# Reshaping a nanobody interface against a Synechococcus receiver domain

The starting design is a 117-residue nanobody that sits against a mostly helical surface of its target, the signal receiver domain of a two-component response regulator from an unclassified Synechococcus. All structures and outcomes described here come from computation, with nothing measured at the bench.

Target sequence: MSSALVAIVDDDPRIQELLGAELTDLDQPHCSYCSADALLTDINNSQPALIFLDVLMPGMGGMECLQHLRQQGFGGAVVMFSALNDAELQEQAKAAGANGWMLKAALFDNVEAVLNRYLPPA

Starting nanobody: QVQLQESGGGLVQPGGSLRLSCAASGSTSSIFASGWYRQAPGKQRELVAAIYYTDYIDYADSVKGRFTISRDNAKNTVYLQMNSLKPEDTAVYYCTARLLGRRAHYWGQGTQVTVSS

Backbone model:
């Protein structure tokens, strides 16, 4: 399993726990942020290889956070994480530099495939 | 390791209600999520509702406000209360569950729900 850090950015503690439990079971190092501002404040310290970024958050939303990440030169993978299946938002995220889009409903399936797709081996 | 038994399907008039039940037995302590899928003839199977061990709940857009998923941990049973039923809700409904760290879902046999106009 990769030693790279995965970040979870979601203001819902139930979601943080669900995705965190899956990552722990896969022995994947991870950390959680309850807001976009918390991530952006810590990004240069944590240097995650992959971010699961919630779209709808209080304050700065995920789309704005993505823009800030890419403007700052963050080169890691960003997978948008949404309850909504909205094709227009998916295209906007891709255009803004997101690497993928994951529906929260996909938590019902195991997340290992998403990790394998976006995390480099070792 | 987990067996799922559905009940509560049947024939109902539009606007009516049904309550589906899914009793789980076996190694139920590690259930990450339980839920309901449905499949209408000629259509792909779709997730209707899921309830996670953290009490996070997800609904398909087509059933929000009409269907309610709930869980009774003492009985290892998940329920789907279906109100304001429409003909497009006609489908075979499958109870499903996934354990933490497992890729495979456990499935019930399915129960037919028919909403006759």
């Amino acid at each position: 399993m990769s030693s790279a850090l995965v970040a979870i950015v979601d203001d819902d503690p139930r979601i943080q726990e669900l995705l965190g439990a899956e990552l722990t079971d896969l022995d994947q190092p991870h950390c959680s942020y309850c807001s976009a501002d918390a991530l952006l404040t810590d990004i240069n310290n944590s240097q995650p290889a992959l971010i699961f970024l919630d779209v709808l958050m209080p304050g700065m939303g995920g789309m704005e956070c993505l823009q800030h990440l890419r403007q700052q030169g963050f080169g890691g993978a960003v997978v948008m994480f949404s309850a909504l299946n909205d094709a227009e938002l998916q295209e906007q995220a891709k255009a803004a530099g997101a690497n993928g889009w994951m529906l929260k409903a996909a938590l019902f399936d195991n997340v290992e495939a998403v990790l394998n797709r976006y995390l480099p081996p070792a | 390791q987990v067996q799922l038994q559905e009940s509560g399907g049947g024939l109902v008039q539009p606007g009516g209600s049904l309550r589906l039940s899914c009793a789980a037995s076996g190694s139920t302590s590690s259930i990450f999520a339980s839920g309901w899928y449905r499949q209408a003839p000629g259509k792909q199977r779709e997730l209707v509702a899921a309830i996670y061990y953290t009490d996070y709940i997800d609904y398909a857009d087509s059933v929000k406000g009409r269907f309610t998923i709930s869980r009774d941990n003492a009985k290892n049973t998940v329920y789907l209360q279906m109100n304001s039923l429409k003909p497009e809700d006609t489908a075979v409904y499958y109870c499903t569950a996934r354990l933490l760290g497992r890729r495979a879902h456990y499935w019930g046999q399915g129960t037919q729900v028919t909403v006759s106009s």

Residues are numbered sequentially along each chain, not by an antibody scheme.

The nanobody gathers Ala33, Tyr37, Ala50, Tyr52, Thr96 and His105 around the target's Phe108. Its CDR2 loop lies along the target helix bearing Arg14, Glu17 and Leu18, while CDR3 forms salt bridges to the target's Glu22 and Glu112. Each new design is made from the best one so far, the incumbent, and is compared with it.

## The CDR2 contacts

The first design carries Y52F. In CDR2, Tyr52 rests against target Leu18, Leu107 and Phe108 and hydrogen bonds to the Phe108 backbone. Prediction places this design far below the incumbent, with no reliable bound structure. Phenylalanine keeps the ring but lacks the hydroxyl, so the hydrogen bond may matter in this setting, although that cannot be checked without a structure.

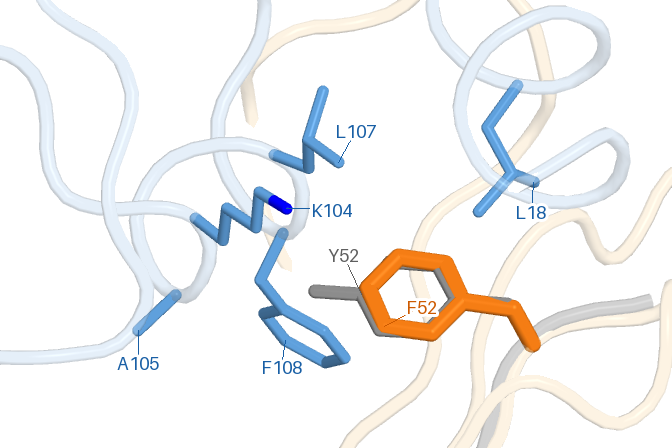
Y52F overlaid on the earlier pose near target Leu18, Leu107 and Phe108, with the old side chain gray, the new one orange and target residues blue. Each close-up shows one of several predicted models, with close polar atoms joined by dashes; the discussion ignores those that don't recur across predictions.

D55G alters a CDR2 aspartate whose backbone hydrogen bonds to target Arg14. When it is introduced, predicted binding declines steeply and the nanobody finds no settled position. Glycine could make the same backbone bond, so the contact alone does not explain this. Added flexibility in the loop is one possibility.

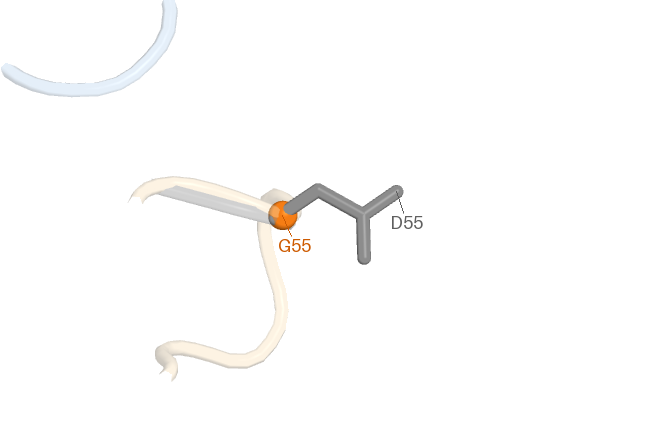
D55G overlaid on the earlier pose, with no target residue near enough to draw.

## Around target Phe108 and Glu22

The next design pairs two CDR3 changes, T96S and G101A. Thr96 lies against target Phe108, and Gly101 only grazes target Asp25. The modelled hold on the target becomes much looser, leaving no dependable complex. Serine gives up a methyl group beside the aromatic ring, and alanine restricts a backbone that glycine leaves free. Either could be responsible.

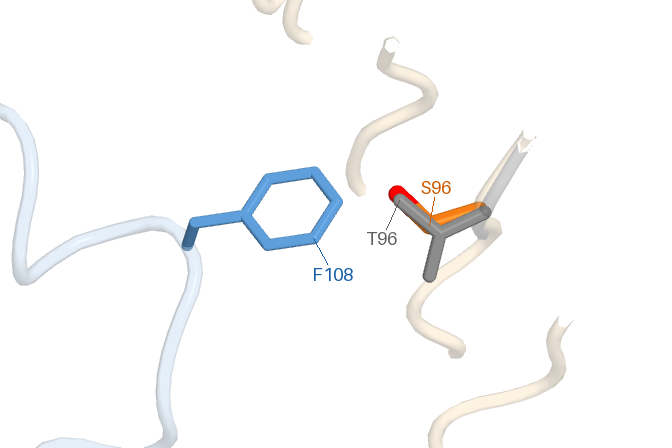
T96S beside target Phe108, overlaid on the earlier pose.

R98Y replaces the CDR3 arginine that forms a salt bridge with target Glu22 and hydrogen bonds to the backbone of target Leu107 and Phe108. The change greatly weakens predicted binding, and the placement of the nanobody becomes uncertain. Arginine offers a positive charge and several hydrogen bond donors, which probably let it link two parts of the target as tyrosine cannot.

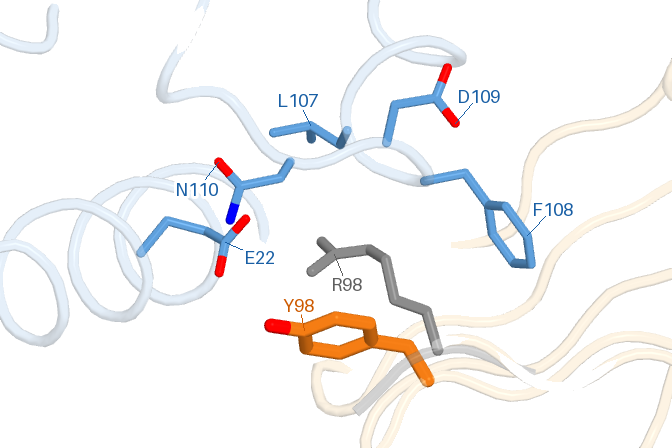
R98Y overlaid on the earlier pose near target Glu22, Leu107 and Phe108.

F32Y and R98P come together. Phe32, in CDR1, leans on target Leu18 and Glu22, the same glutamate that Arg98 pairs with. Compared with the incumbent, this design shows a large loss of predicted affinity and yields no trustworthy structure. Proline removes the charge and constrains the CDR3 backbone, which could be enough by itself, so little can be concluded about tyrosine at position 32.

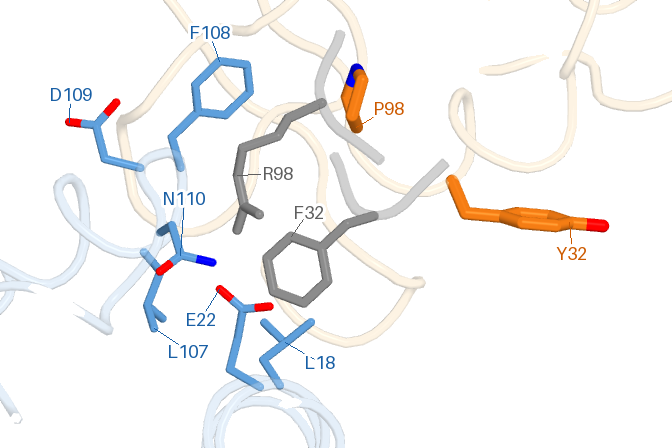
F32Y and R98P overlaid on the earlier pose among target Leu18, Glu22, Leu107 and Phe108.

G35D adds an acidic side chain at a CDR1 glycine that makes only glancing contact with target Phe108. The calculation puts it far below the incumbent, without a clear binding mode. There may be little room here, and burying a charge next to a hydrophobic ring is generally costly.

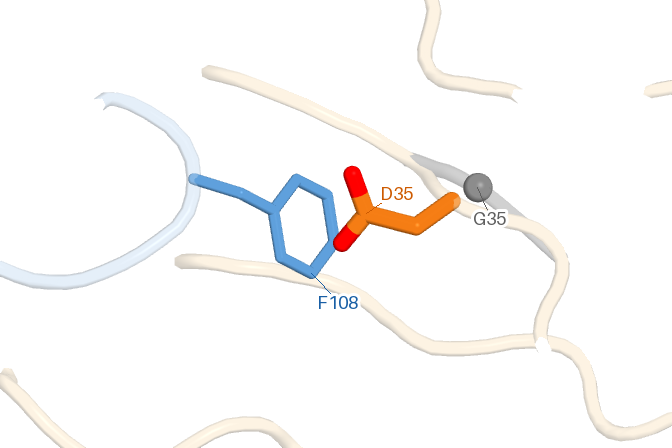
G35D beside target Phe108, overlaid on the earlier pose.

F32M changes the nanobody's ring against target Leu18 and Glu22, this time alone. With it, computed binding falls sharply and no convincing complex emerges. Methionine is hydrophobic too, but slimmer and more flexible, which suggests that the shape of phenylalanine matters as well as its nonpolar character.

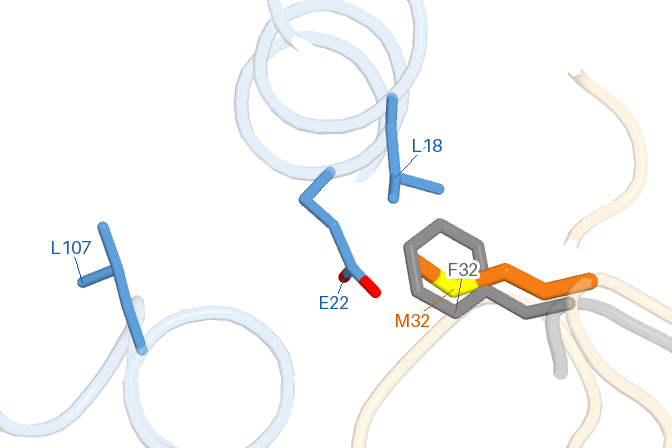
F32M near target Leu18, Glu22 and Leu107.

R98L puts a hydrophobic residue in place of the arginine spanning target Glu22 and the Leu107–Phe108 backbone. The predicted grip is far looser, and the bound arrangement is unresolved. A leucine side chain can form neither the salt bridge nor the hydrogen bonds, and nonpolar contact apparently does not compensate. The starting design is still the incumbent.

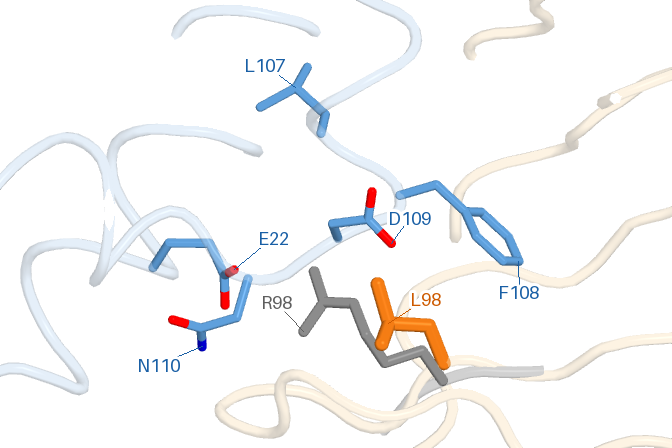
R98L overlaid on the earlier pose near target Glu22, Leu107 and Phe108.

## CDR3 and its neighbours

R102E reverses the charge of a CDR3 residue that has no consistent contact with the target. This improves predicted binding, and the design becomes the incumbent. Glu102 just brushes target Asn110, while the nanobody's Leu100 gains contact with target Asp25. Such small differences do not clearly explain the gain. Removing one of several nearby positive charges may help the loop settle.

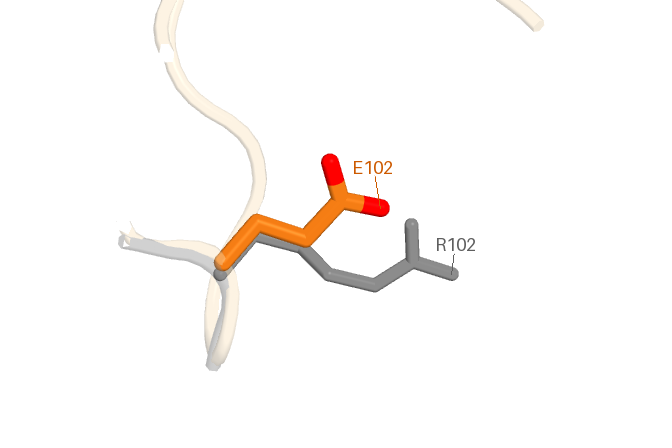
R102E, with no target residue close enough to be shown.

R98Q is made on this new incumbent, where Arg98 keeps its salt bridge and backbone bonds and also lies against target Phe108, Asp109 and Asn110. The design shows a large drop in expected affinity, with no reliable placement. Glutamine can donate hydrogen bonds but is shorter and neutral, so polarity alone seems insufficient here.

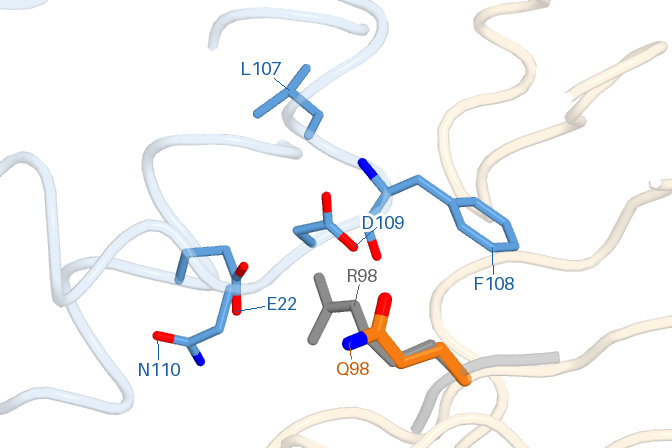
R98Q overlaid on the earlier pose near target Glu22 and Leu107 through Asn110.

Two CDR1 changes follow, F32L and G35M. Phe32 contacts target Leu18 and Glu22, and Gly35 sits at the very edge of target Phe108. Modelling ranks the pair far beneath the incumbent and gives no credible complex. Their effects cannot be separated, but both fit earlier results: position 32 may need its ring, and position 35 may lack space for a side chain.

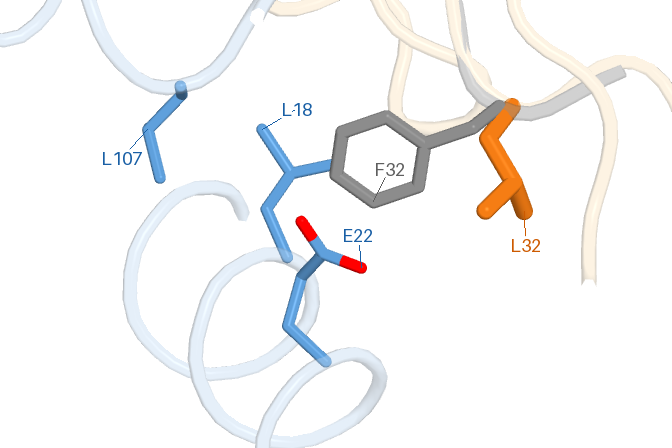
F32L overlaid on the earlier pose near target Leu18, Glu22 and Leu107.

T54L alters the CDR2 threonine nestled against target Arg14, Glu17 and Leu18. Once it is added, predicted binding declines heavily and no well-defined complex remains. Leucine is larger and has no hydroxyl, so it may crowd the helix or sit poorly between the two charged side chains.

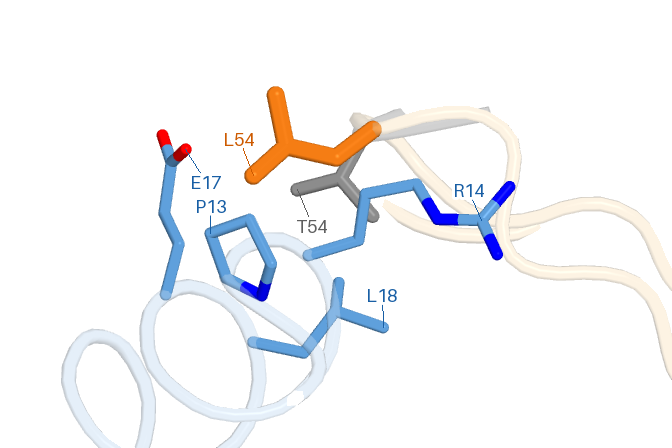
T54L overlaid on the earlier pose near target Arg14, Glu17 and Leu18.

T96P and R103Y both lie in CDR3, where Thr96 touches target Phe108 and Arg103 forms a salt bridge with target Glu112. The computed hold is much looser, with no firm answer as to where the nanobody sits. Proline could distort the strand leading into the loop, and tyrosine forfeits the ion pair. This design cannot tell those explanations apart.

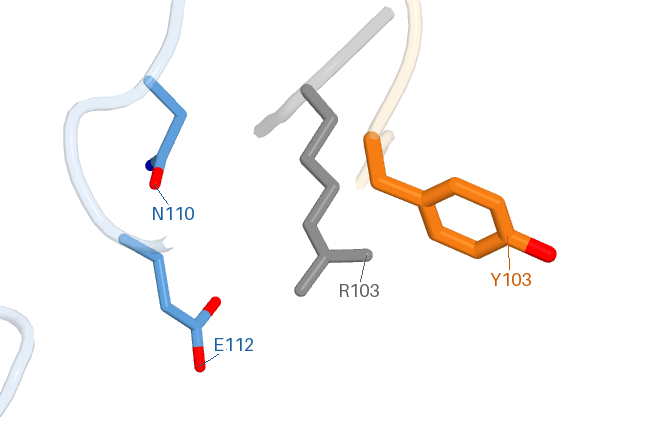
R103Y overlaid on the earlier pose near target Asn110 and Glu112.

## Along the target helix from Leu18 to Asp25

The next design combines T28V and L100R. Thr28, in CDR1, makes no lasting target contact, while Leu100, in CDR3, lies against target Ala21, Glu22 and Asp25. The pair strengthens predicted binding, and both changes join R102E in the incumbent.

Arg100 stays against target Ala21 and Asp25 and adds a salt bridge to the aspartate. It no longer contacts target Glu22, and Arg98 loses its contact with target Asp109. Val28 stays clear of the target. The new ion pair is the likelier source of the gain, since a long basic side chain suits this acidic patch, but neither change is tested alone.

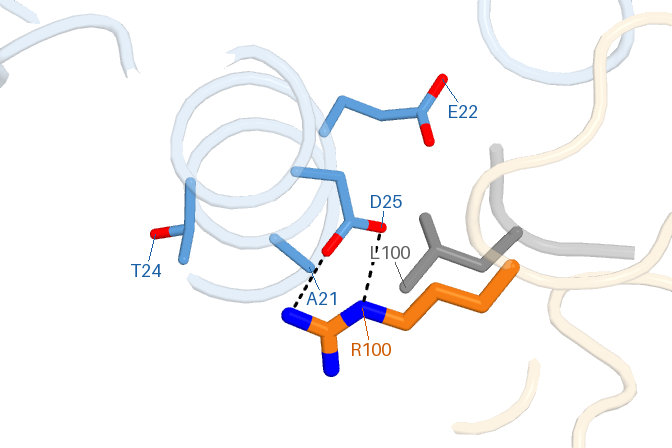
L100R near target Ala21, Glu22, Thr24 and Asp25.

Y52F now returns on an incumbent carrying T28V, L100R and R102E. As before, Tyr52 contacts target Leu18, Leu107 and Phe108 and bonds to the Phe108 backbone. Compared with the incumbent, the design shows a gain in predicted affinity, and it takes over.

Phe52 keeps all three packing partners without the hydrogen bond. The nanobody's framework Leu47 now reaches target Phe108, and its Tyr56 reaches target Lys104. The same change fared very badly in the starting design, so its effect depends on context. Perhaps the intervening changes steady the complex enough to make the hydroxyl dispensable, letting the surrounding residues pack more closely.

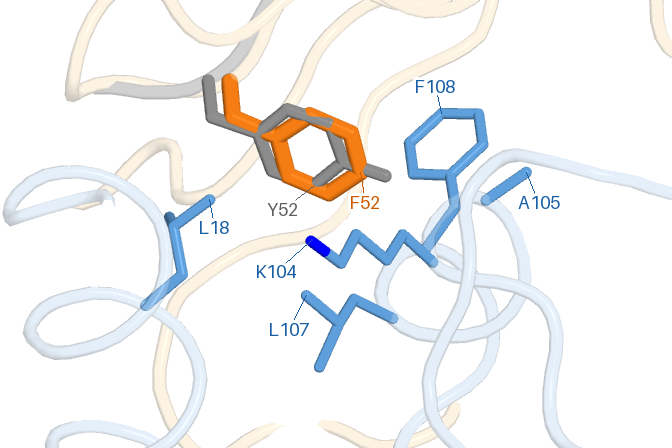
Y52F among target Leu18, Lys104, Ala105, Leu107 and Phe108.

F52Y and R100L restore two starting residues. In the incumbent, Phe52 sits among target Leu18, Leu107 and Phe108, and Arg100 touches target Ala21 and pairs with target Asp25. Prediction places this design below the incumbent, which is kept.

Tyr52 regains its hydrogen bond, and Leu100 again touches target Glu22. However, the salt bridge to target Asp25 disappears, along with a backbone hydrogen bond from the nanobody's Gly101 to that aspartate and the contact between Tyr56 and target Lys104. The result supports Phe52 and Arg100 as a pair, without dividing the credit.

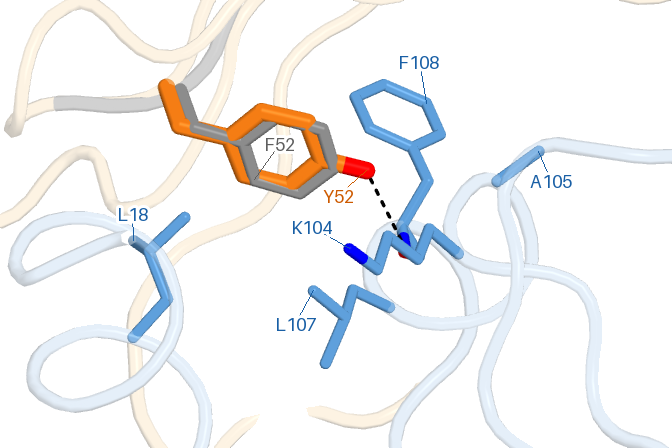
F52Y among target Leu18, Lys104, Ala105, Leu107 and Phe108.

## Between target Glu22 and the Leu107–Phe108 backbone

R98G removes the side chain that pairs with target Glu22, bonds to the Leu107–Phe108 backbone and rests on Phe108. When it is introduced, modelled binding declines drastically and no dependable structure is found. Even the improved interface seems unable to spare those interactions, and glycine probably also leaves a gap.

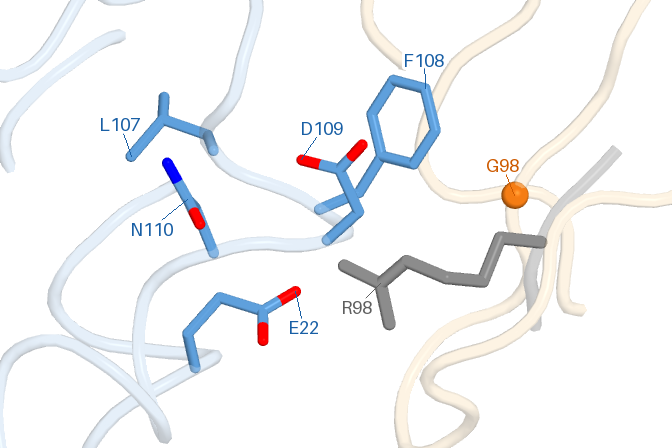
R98G near target Glu22, Leu107 and Phe108.

## The resulting complex

The best design overall carries T28V, Y52F, L100R and R102E. It is predicted to bind far better than the starting nanobody, and its interface is modelled with confidence.

Final nanobody: QVQLQESGGGLVQPGGSLRLSCAASGSVSSIFASGWYRQAPGKQRELVAAIFYTDYIDYADSVKGRFTISRDNAKNTVYLQMNSLKPEDTAVYYCTARLRGERAHYWGQGTQVTVSS

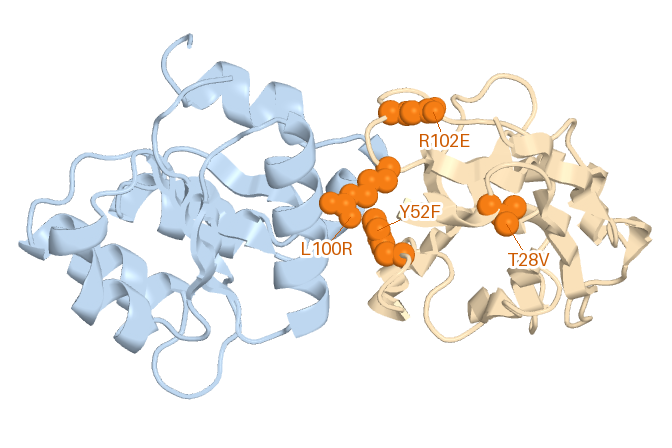
The whole final complex, with the target pale blue, the nanobody pale orange and the side chains that differ from the start as orange spheres.

## What this target wants from a binder

The predictions favor a close, largely nonpolar enclosure for target Phe108, formed by the nanobody's Ala33, Tyr37, Leu47, Ala50, Phe52, Thr96 and His105, with glycine left at position 35. Phenylalanine is preferred at position 52 only once the other three changes are present. Against target Leu18 and its neighbours, the models favor keeping the ring of Phe32 and the compact Thr54, flanked by Tyr53 and Tyr56, with Asp55 retained in the loop.

The target's acidic residues appear to call for well-placed arginines. Arg98 has the strongest support, because it joins target Glu22 to the Leu107–Phe108 backbone and every replacement tried fares far worse. Arg100 pairs with target Asp25 and Arg103 with target Glu112, though the evidence for each comes from combined changes. Positive charge is not favored everywhere, since glutamate does better than arginine at the peripheral position 102.

The predictions argue against replacing Arg98, trading Phe32 for a non-aromatic side chain, enlarging positions 35 or 54, or putting glycine at 55. Both designs with a new CDR3 proline also fare badly, although each carries a second change.